Fitting an antibody Fv to a winged helix-turn-helix regulator

The starting design is an antibody Fv, a pair of heavy-chain and light-chain variable domains, set against a patch of helices and loops on a winged helix-turn-helix transcriptional regulator from Deferribacterales. All structures and binding effects here are computed, and none is measured.

Target: MNIYDIYAEKLKVLGHPIRLQLVHGLSKKECNVTKISEMMSIPQAIISRHLSLLKNAGIVEGERDKNVICYKVIDEKIRKIVDILMEEEE

Starting design: VH: QVQLVQSGAEVKKPGASVKVSCKAFGYTFTSYLIHWVRQAPGQGLEWVGWINADKGKTNYAQKFQGRVTMTRDTSISTAYMELSRLRSDDTAVYYCARSHLGTWDLDIWGQGTMVTVSS VL: DIQMTQSPSSVSASVGDRVTIACRASESIGKHLNWYQQRPGKAPQLLIYAADSLQSGVPSRFSGSGSGTDFTLTINSLQPEDFATYYCQQYDNLPATFGGGTKLEIK

Backbone model:
């Protein structure tokens, strides 16, 4: 297995405006789909599809919290990359 | 460089309205929420609501529902909060603050706008 | 609404001391808690997000811990610039609510 193949695939999945935004927001906290949908003004069905793609790539995972699923970023390297991209310059 | 700059202090009579502006500098305004938080003199912090700067969707604390309107103008990177039917207990410093979408990390705050409601 | 109770309401400490500030939620909020510092006459500044994550640019002497209903902010080796009021804030359920604040006086 080539490490370049693994991370190229993760970066390809991350290369979408909605998924990049989701990963950045989730890297700051665990959240449920309803809260994410409201804050982004994007329908839940669309958010859920993008979260599925991120989960299948091993970037996020969902945990049940009460009656909802909260997602979090589990790939530490991807989290760091997104944090770097979102830093403001002086 | 990254900052939120608010309009100046306001003095209003009970029953009037006030509109506070919050202009963003040094970052992409439409990538964030703008929250409004107030602080009465000598008191703690109270969340008023947020607006999605890109889409214009709002969420208000129930206490302010029906009296607050949050808007924005993306062409000048400016958010607004209007509070109507002012009462003396609305006297406070009103802050705007940004957060990333999907988070509540209020990482950049405006300098605050004092609104005084007195007869 | 979720009520946030901070203790103590004020504390006096010396430069170099270790100070802890407690925050309790009226129901479980997981790790959905932030800490802010407000210096006199200034806007609040984010210190800690998600209960225990240090905001960029915040000195490492600040740390947060806790989950569920009980949270603490710790300041190691207190500095003169740490004179301020500290607020916790939950964002698990709307409306987001703040604790009543803890005023830290350095003596």
């Amino acid at each position: 297995m080539n490490i370049y193949d693994i991370y190229a695939e993760k970066l390809k999945v991350l290369g979408h405006p909605i998924r990049l935004q989701l990963v950045h927001g989730l890297s700051k906290k665990e959240c449920n789909v309803t809260k994410i949908s409201e804050m982004m003004s994007i329908p839940q069905a669309i958010i859920s599809r993008h979260l599925s793609l991120l989960k299948n790539a091993g970037i996020v995972e969902g945990e049940r919290d009460k009656n909802v699923i909260c997602y979090k970023v589990i790939d530490e390297k991807i989290r760091k990359i997104v944090d770097i991209l979102m830093e403001e310059e002086e | 460089q990254v900052q939120l700059v608010q309009s100046g202090a306001e003095v209003k009579k009970p029953g009037a309205s006030v509109k506070v502006s919050c202009k963003a500098f040094g970052y992409t305004f439409t990538s964030y929420l703008i929250h409004w938080v107030r602080q009465a003199p000598g008191q703690g912090l109270e969340w008023v609501g947020w607006i999605n700067a890109d889409k214009g969707k709002t969420n208000y604390a129930q206490k302010f529902q029906g009296r607050v309107t949050m808007t924005r103008d993306t062409s000048i990177s400016t958010a607004y909060m209007e509070l109507s039917r002012l009462r003396s207990d609305d006297t406070a410093v009103y802050y705007c603050a940004r957060s990333h979408l999907g988070t509540w990390d209020l990482d950049i705050w405006g300098q605050g706008t004092m609104v005084t409601v007195s007869s | 609404d979720i009520q946030m109770t901070q203790s103590p309401s004020s504390v006096s400490a010396s430069v170099g001391d270790r100070v802890t500030i407690a925050c309790r939620a009226s129901e479980s909020i997981g790790k959905h808690l932030n800490w802010y510092q407000q210096r006199p006459g200034k806007a609040p500044q984010l210190l800690i997000y998600a209960a225990d994550s240090l905001q960029s640019g915040v000195p490492s002497r600040f740390s947060g811990s806790g989950s569920g209903t009980d949270f603490t902010l710790t300041i190691n080796s207190l500095q003169p610039e740490d004179f301020a009021t500290y607020y916790c804030q939950q964002y698990d359920n709307l409306p987001a609510t703040f604790g009543g604040g803890t005023k830290l006086e350095i003596k």

Numbering is sequential along each chain. Heavy-chain Leu33, Trp50 and Trp104 gather around target Met39, a helix residue whose backbone hydrogen-bonds to heavy-chain Asn52. Heavy-chain Val2, Tyr32 and Arg98 meet target Glu88, in a loop. Light-chain Tyr49 rests against target Lys28, and light-chain Asp92 reaches target Lys35. Each trial mutates the best design so far, called the working design, and is compared with it.

Trial 1. Do heavy-chain Lys57→Leu and Gly102→Glu together improve predicted binding?

Result: No, predicted binding declines sharply, and both are dropped. Beforehand, Lys57 in CDR-H2 lies against target Ser41, and Gly102 in CDR-H3 grazes target Met39. The variant cannot be placed reliably on the target. A charged side chain may fit poorly beside the methionine, but either mutation could be responsible.

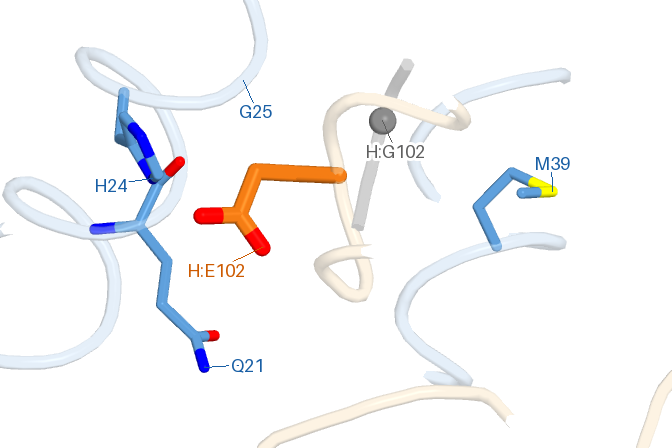
Heavy-chain Gly102→Glu, with the old residue gray, the new one orange, and target Gln21, His24, Gly25 and Met39 blue. Throughout, dashed lines are the polar contacts of just the one model drawn; a bond that most other predictions lack is treated as absent in the text.

Trial 2. What is the verdict on heavy-chain Lys55→Ser?

Result: Unfavorable, with much weaker predicted binding, so Lys55 stays. This CDR-H2 lysine also leans on target Ser41. Serine may be too short to do so, although the variant's position is too uncertain to check.

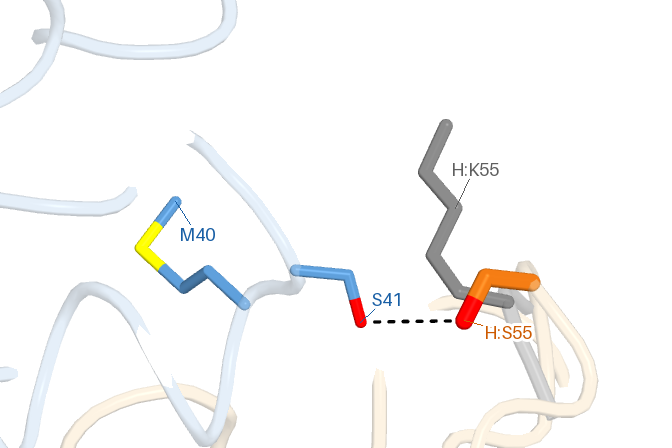
Heavy-chain Lys55→Ser, with target Met40 and Ser41.

Trial 3. Would heavy-chain Trp50→Phe give a stronger or weaker predicted binder?

Result: Far weaker in the prediction, and it is set aside. Trp50 in CDR-H2 covers target Glu38 and Met39, whereas phenylalanine yields no dependable arrangement of the complex. A smaller aromatic ring appears insufficient.

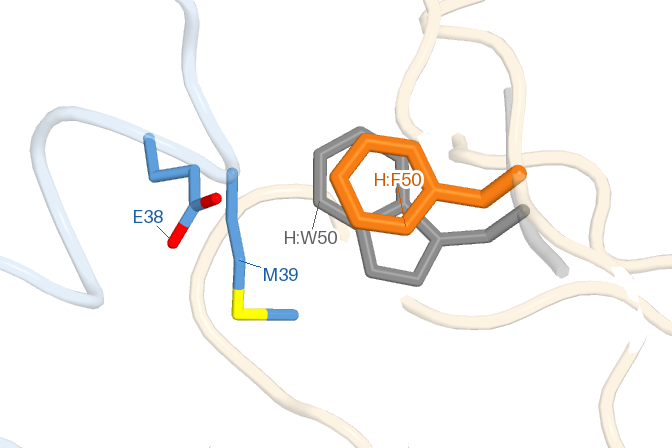
Heavy-chain Trp50→Phe, with target Glu38 and Met39.

Trial 4. Is the heavy-chain Trp50→Ile variant expected to bind less well than the working design?

Result: Yes, it is expected to bind much less well, so Trp50 remains. Again the new contacts cannot be read reliably. Both replacements are hydrophobic, which suggests that target Glu38 and Met39 call for something more specific, probably tryptophan's broad, flat face.

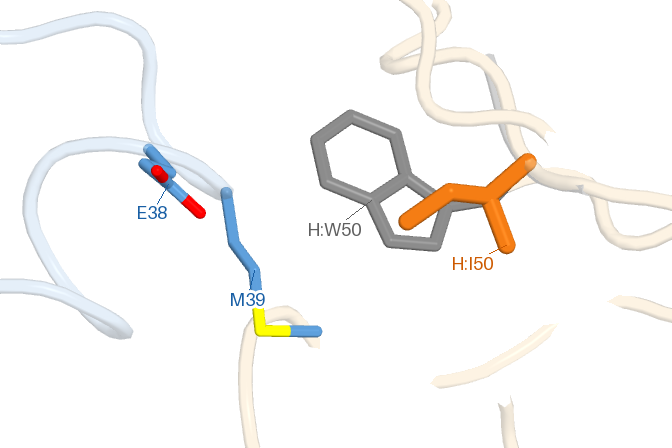
Heavy-chain Trp50→Ile, overlaid on the earlier design's pose, with target Glu38 and Met39.

Trial 5. Is heavy-chain Asn52→Leu deleterious to predicted binding?

Result: Yes, it is predicted to be severely deleterious and is discarded. Asn52 in CDR-H2 hydrogen-bonds to the backbone of target Met39, while the variant has no trustworthy placement. Leucine is similar in size, but its side chain cannot form hydrogen bonds, a likely reason for the loss.

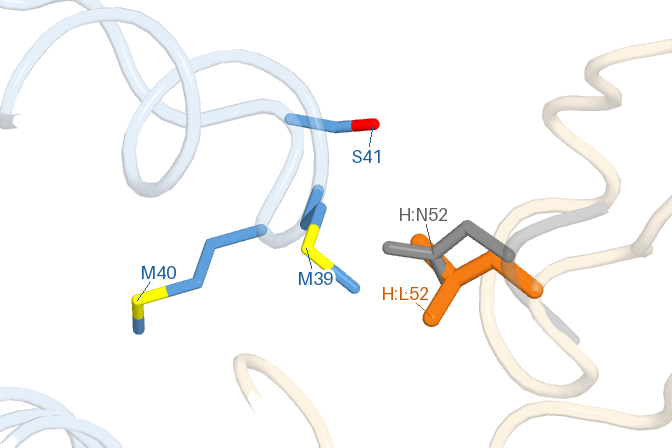
Heavy-chain Asn52→Leu, with target Met39, Met40 and Ser41.

Trial 6. Does heavy-chain Tyr32→Ser make the modelled binder stickier?

Result: Yes, stickier in the model, and Ser32 joins the working design. Tyr32 in CDR-H1 hydrogen-bonds to target Glu88; serine makes no lasting contact. Meanwhile, heavy-chain Asn52 gains a hydrogen bond to the backbone of target Met40. The smaller residue may let the loops settle differently, outweighing the lost bond.

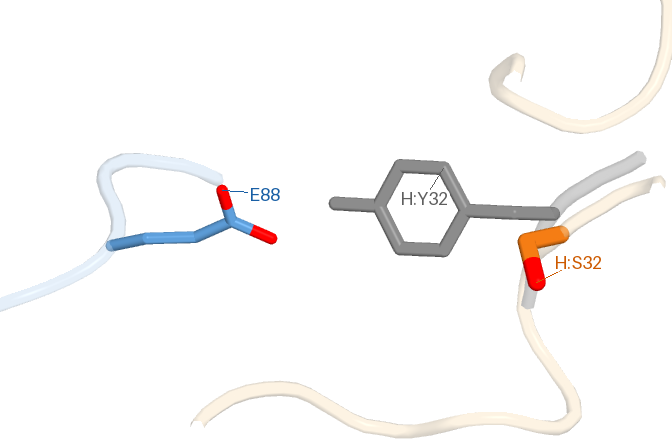
Heavy-chain Tyr32→Ser, with target Glu88.

Trial 7. Compared with the working design, does light-chain Lys31→Ile improve computed binding?

Result: Yes, computed binding improves, and Ile31 is kept. Lys31 in CDR-L1 has no consistent partner on the target. Isoleucine nestles against target Lys29, a loop residue that also gains a salt bridge with light-chain Asp52. Removing a like charge probably eases the target lysine's approach, while isoleucine suits its hydrocarbon stem.

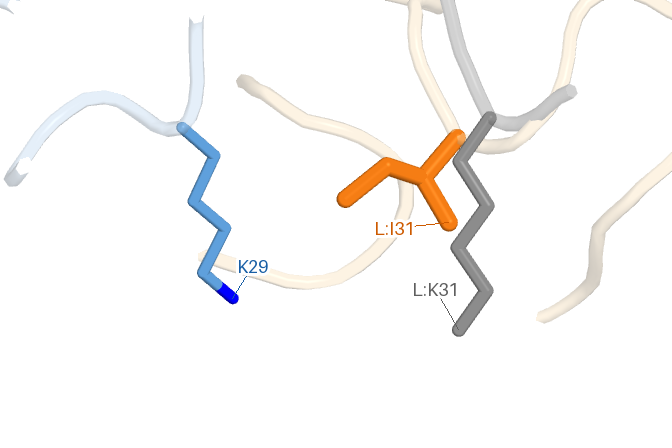
Light-chain Lys31→Ile, with target Lys29.

Trial 8. What is the verdict on heavy-chain Tyr27→His?

Result: Neutral. Predicted binding is essentially unchanged, and Tyr27 stays. Either ring at this CDR-H1 position only brushes target Glu88, so little seems to be at stake.

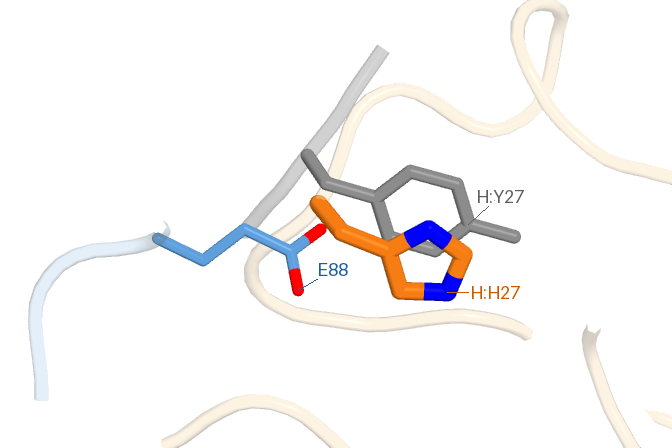
Heavy-chain Tyr27→His, with target Glu88.

Trial 9. With heavy-chain Leu33→Ile, would predicted binding be stronger or weaker?

Result: Neither; the prediction is comparable, and the working design keeps Leu33. Both isomers reach from CDR-H1 to target Met39, apparently offering equivalent hydrophobic surface despite their different branching.

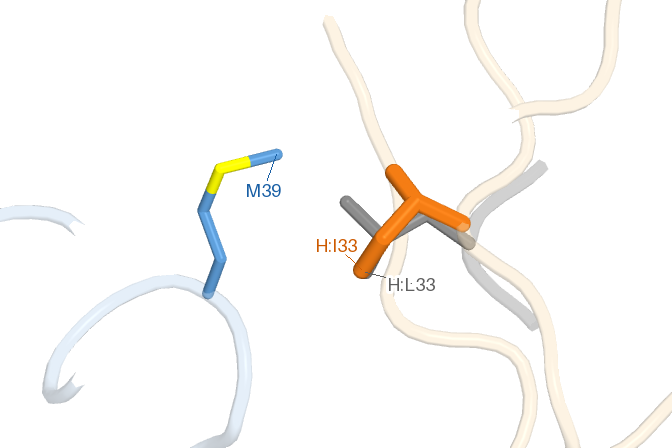
Heavy-chain Leu33→Ile, with target Met39.

Trial 10. Is the light-chain Tyr91→Glu variant predicted to bind less well than the working design?

Result: Yes, far less well by prediction, so Tyr91 stays. This CDR-L3 tyrosine skims target Lys28, Glu30 and Lys35. Glutamate lies against target Lys29, forms a salt bridge with it, and makes a backbone hydrogen bond with target Lys35. Light-chain His32 also closes on Lys29. However, light-chain Ile31 and Asp52 lose their hold on that lysine, and heavy-chain Trp50 loses target Met39. The new charge pair seems to come at the expense of the wider interface.

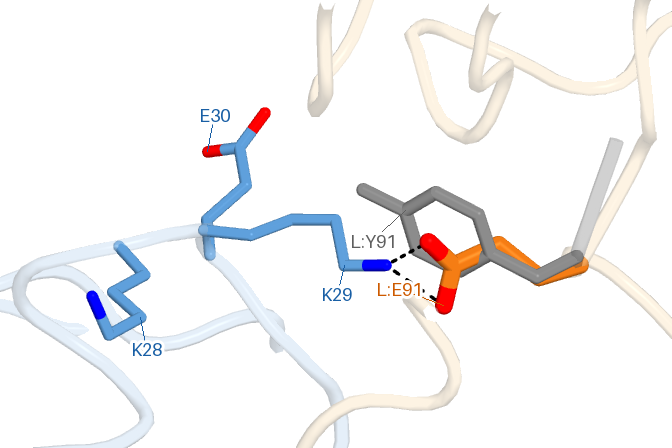
Light-chain Tyr91→Glu, with target Lys28, Lys29 and Glu30.

Trial 11. Are heavy-chain Leu33→Met and light-chain Asp92→Glu together deleterious to predicted binding?

Result: No; the pair is predicted to be advantageous, and both are carried forward. Met33 contacts target Met39, as leucine does. Glu92 in CDR-L3 retains the backbone hydrogen bond and salt bridge that aspartate by now makes with target Lys35. The contacts therefore do not explain the gain. Longer, more flexible side chains might fit more comfortably, but neither mutation can be credited alone.

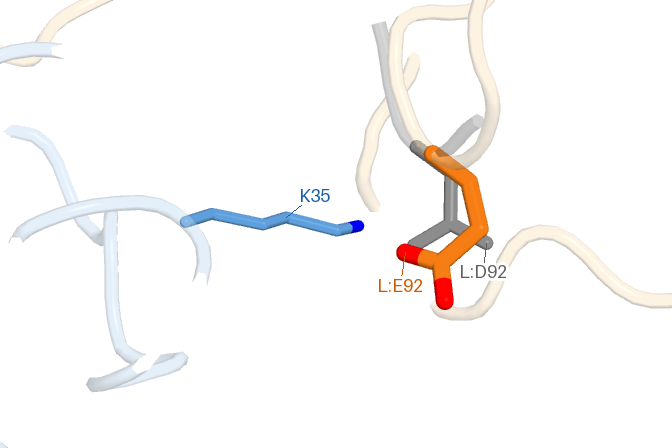
Light-chain Asp92→Glu, with target Lys35.

Trial 12. Does heavy-chain Trp104→His make the modelled binder stickier?

Result: No, it is modelled as much less sticky, and Trp104 is retained. Both rings reach target Met39 from CDR-H3, but with histidine, neighboring heavy-chain Asp105 no longer lies snugly against target Lys28. The larger, more hydrophobic tryptophan may both cover the methionine better and brace the loop.

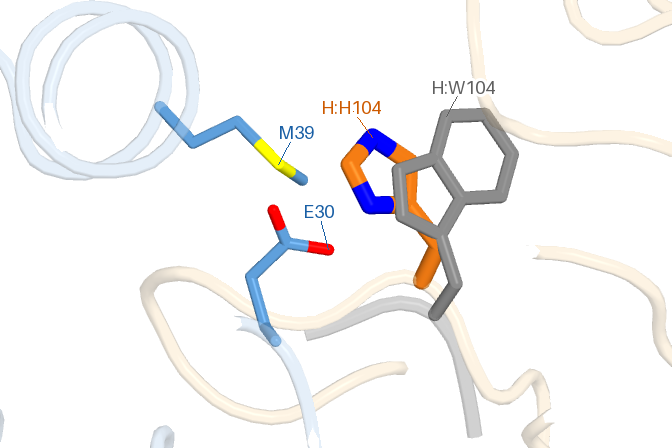
Heavy-chain Trp104→His, with target Glu30 and Met39.

Trial 13. Does combining heavy-chain Asn52→Ser and Asp105→Leu improve predicted binding?

Result: No, predicted binding declines steeply, and neither is kept. Asn52's hydrogen bonds to the backbone of target Met39 and Met40 give way to glancing contacts with target Met39 and Ser41. In CDR-H3, Leu105 still rests against target Lys28 but lacks aspartate's salt bridge. Heavy-chain Lys57 loses target Ser41, although heavy-chain Trp104 gains a backbone hydrogen bond with target Glu30. The lost polar bonds plausibly explain the decline, but each mutation's share is unknown.

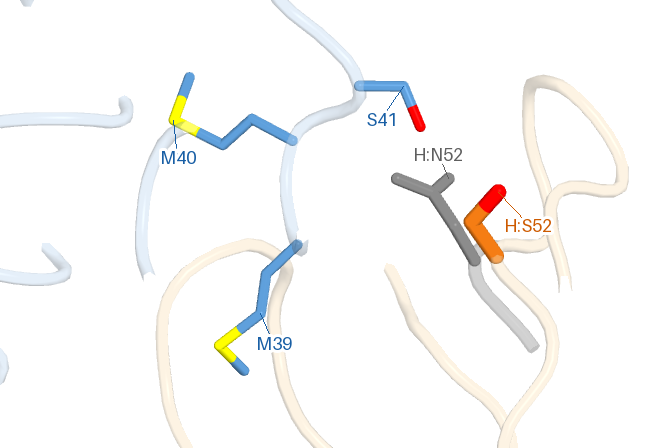
Heavy-chain Asn52→Ser, with target Met39, Met40 and Ser41.

Trial 14. What is the verdict on light-chain His32→Phe?

Result: Favorable: predicted binding improves, and Phe32 enters the working design. Both rings in CDR-L1 make only faint contact with target Lys29 and Cys31, leaving the gain unexplained locally. Heavy-chain Trp104 acquires a backbone hydrogen bond with target Glu30, so the effect may be indirect.

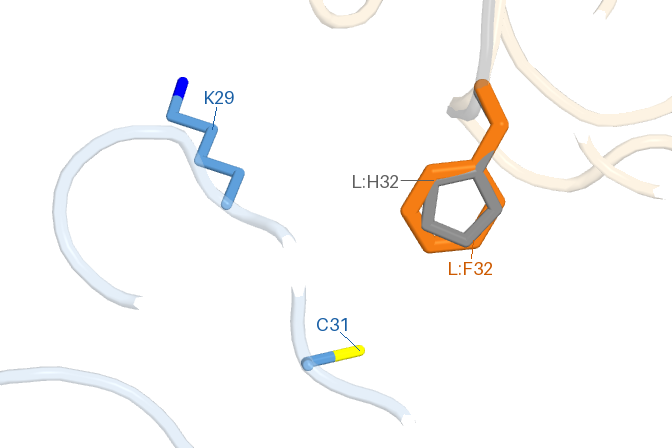
Light-chain His32→Phe, with target Lys29 and Cys31.

Trial 15. Would heavy-chain Arg98→Tyr give a stronger or weaker predicted binder?

Result: Much weaker in the prediction, so Arg98 remains. Its salt bridge from CDR-H3 to target Glu88 becomes a hydrogen bond from tyrosine. Target Glu88 lies in a run of glutamates, where a positive charge is probably worth more than a neutral hydroxyl.

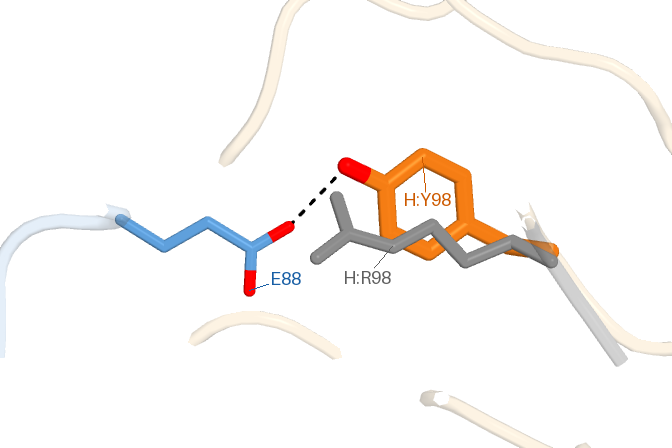
Heavy-chain Arg98→Tyr, with target Glu88.

The best design overall is the one from trial 14, carrying heavy-chain Tyr32→Ser and Leu33→Met with light-chain Lys31→Ile, His32→Phe and Asp92→Glu. It is predicted to bind far better than the starting design, and its interface is modelled with confidence.

Final design: VH: QVQLVQSGAEVKKPGASVKVSCKAFGYTFTSSMIHWVRQAPGQGLEWVGWINADKGKTNYAQKFQGRVTMTRDTSISTAYMELSRLRSDDTAVYYCARSHLGTWDLDIWGQGTMVTVSS VL: DIQMTQSPSSVSASVGDRVTIACRASESIGIFLNWYQQRPGKAPQLLIYAADSLQSGVPSRFSGSGSGTDFTLTINSLQPEDFATYYCQQYENLPATFGGGTKLEIK

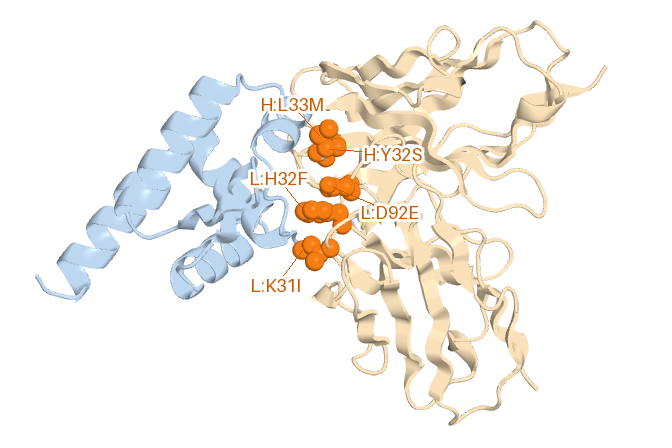
The whole final complex, with the target pale blue, the binder pale orange, and side chains that differ from the start as orange spheres.

For this target, the predictions favor broad hydrophobic cover around its Met39: tryptophans at heavy-chain 50 and 104, and a nonpolar side chain at heavy-chain 33. Alongside, they favor heavy-chain Asn52 for bonding to the target backbone and the long heavy-chain Lys55 against target Ser41.

They also favor complementary charges, with heavy-chain Arg98 facing target Glu88, and heavy-chain Asp105, light-chain Asp52 and light-chain Glu92 facing target Lys28, Lys29 and Lys35, respectively. Near target Lys29 they prefer nonpolar light-chain Ile31 and Phe32, and at heavy-chain 32 a small serine over tyrosine. They argue against shrinking either tryptophan, removing the amide of heavy-chain Asn52 or the charge of heavy-chain Arg98, and adding a salt bridge, as at light-chain 91, that displaces established contacts.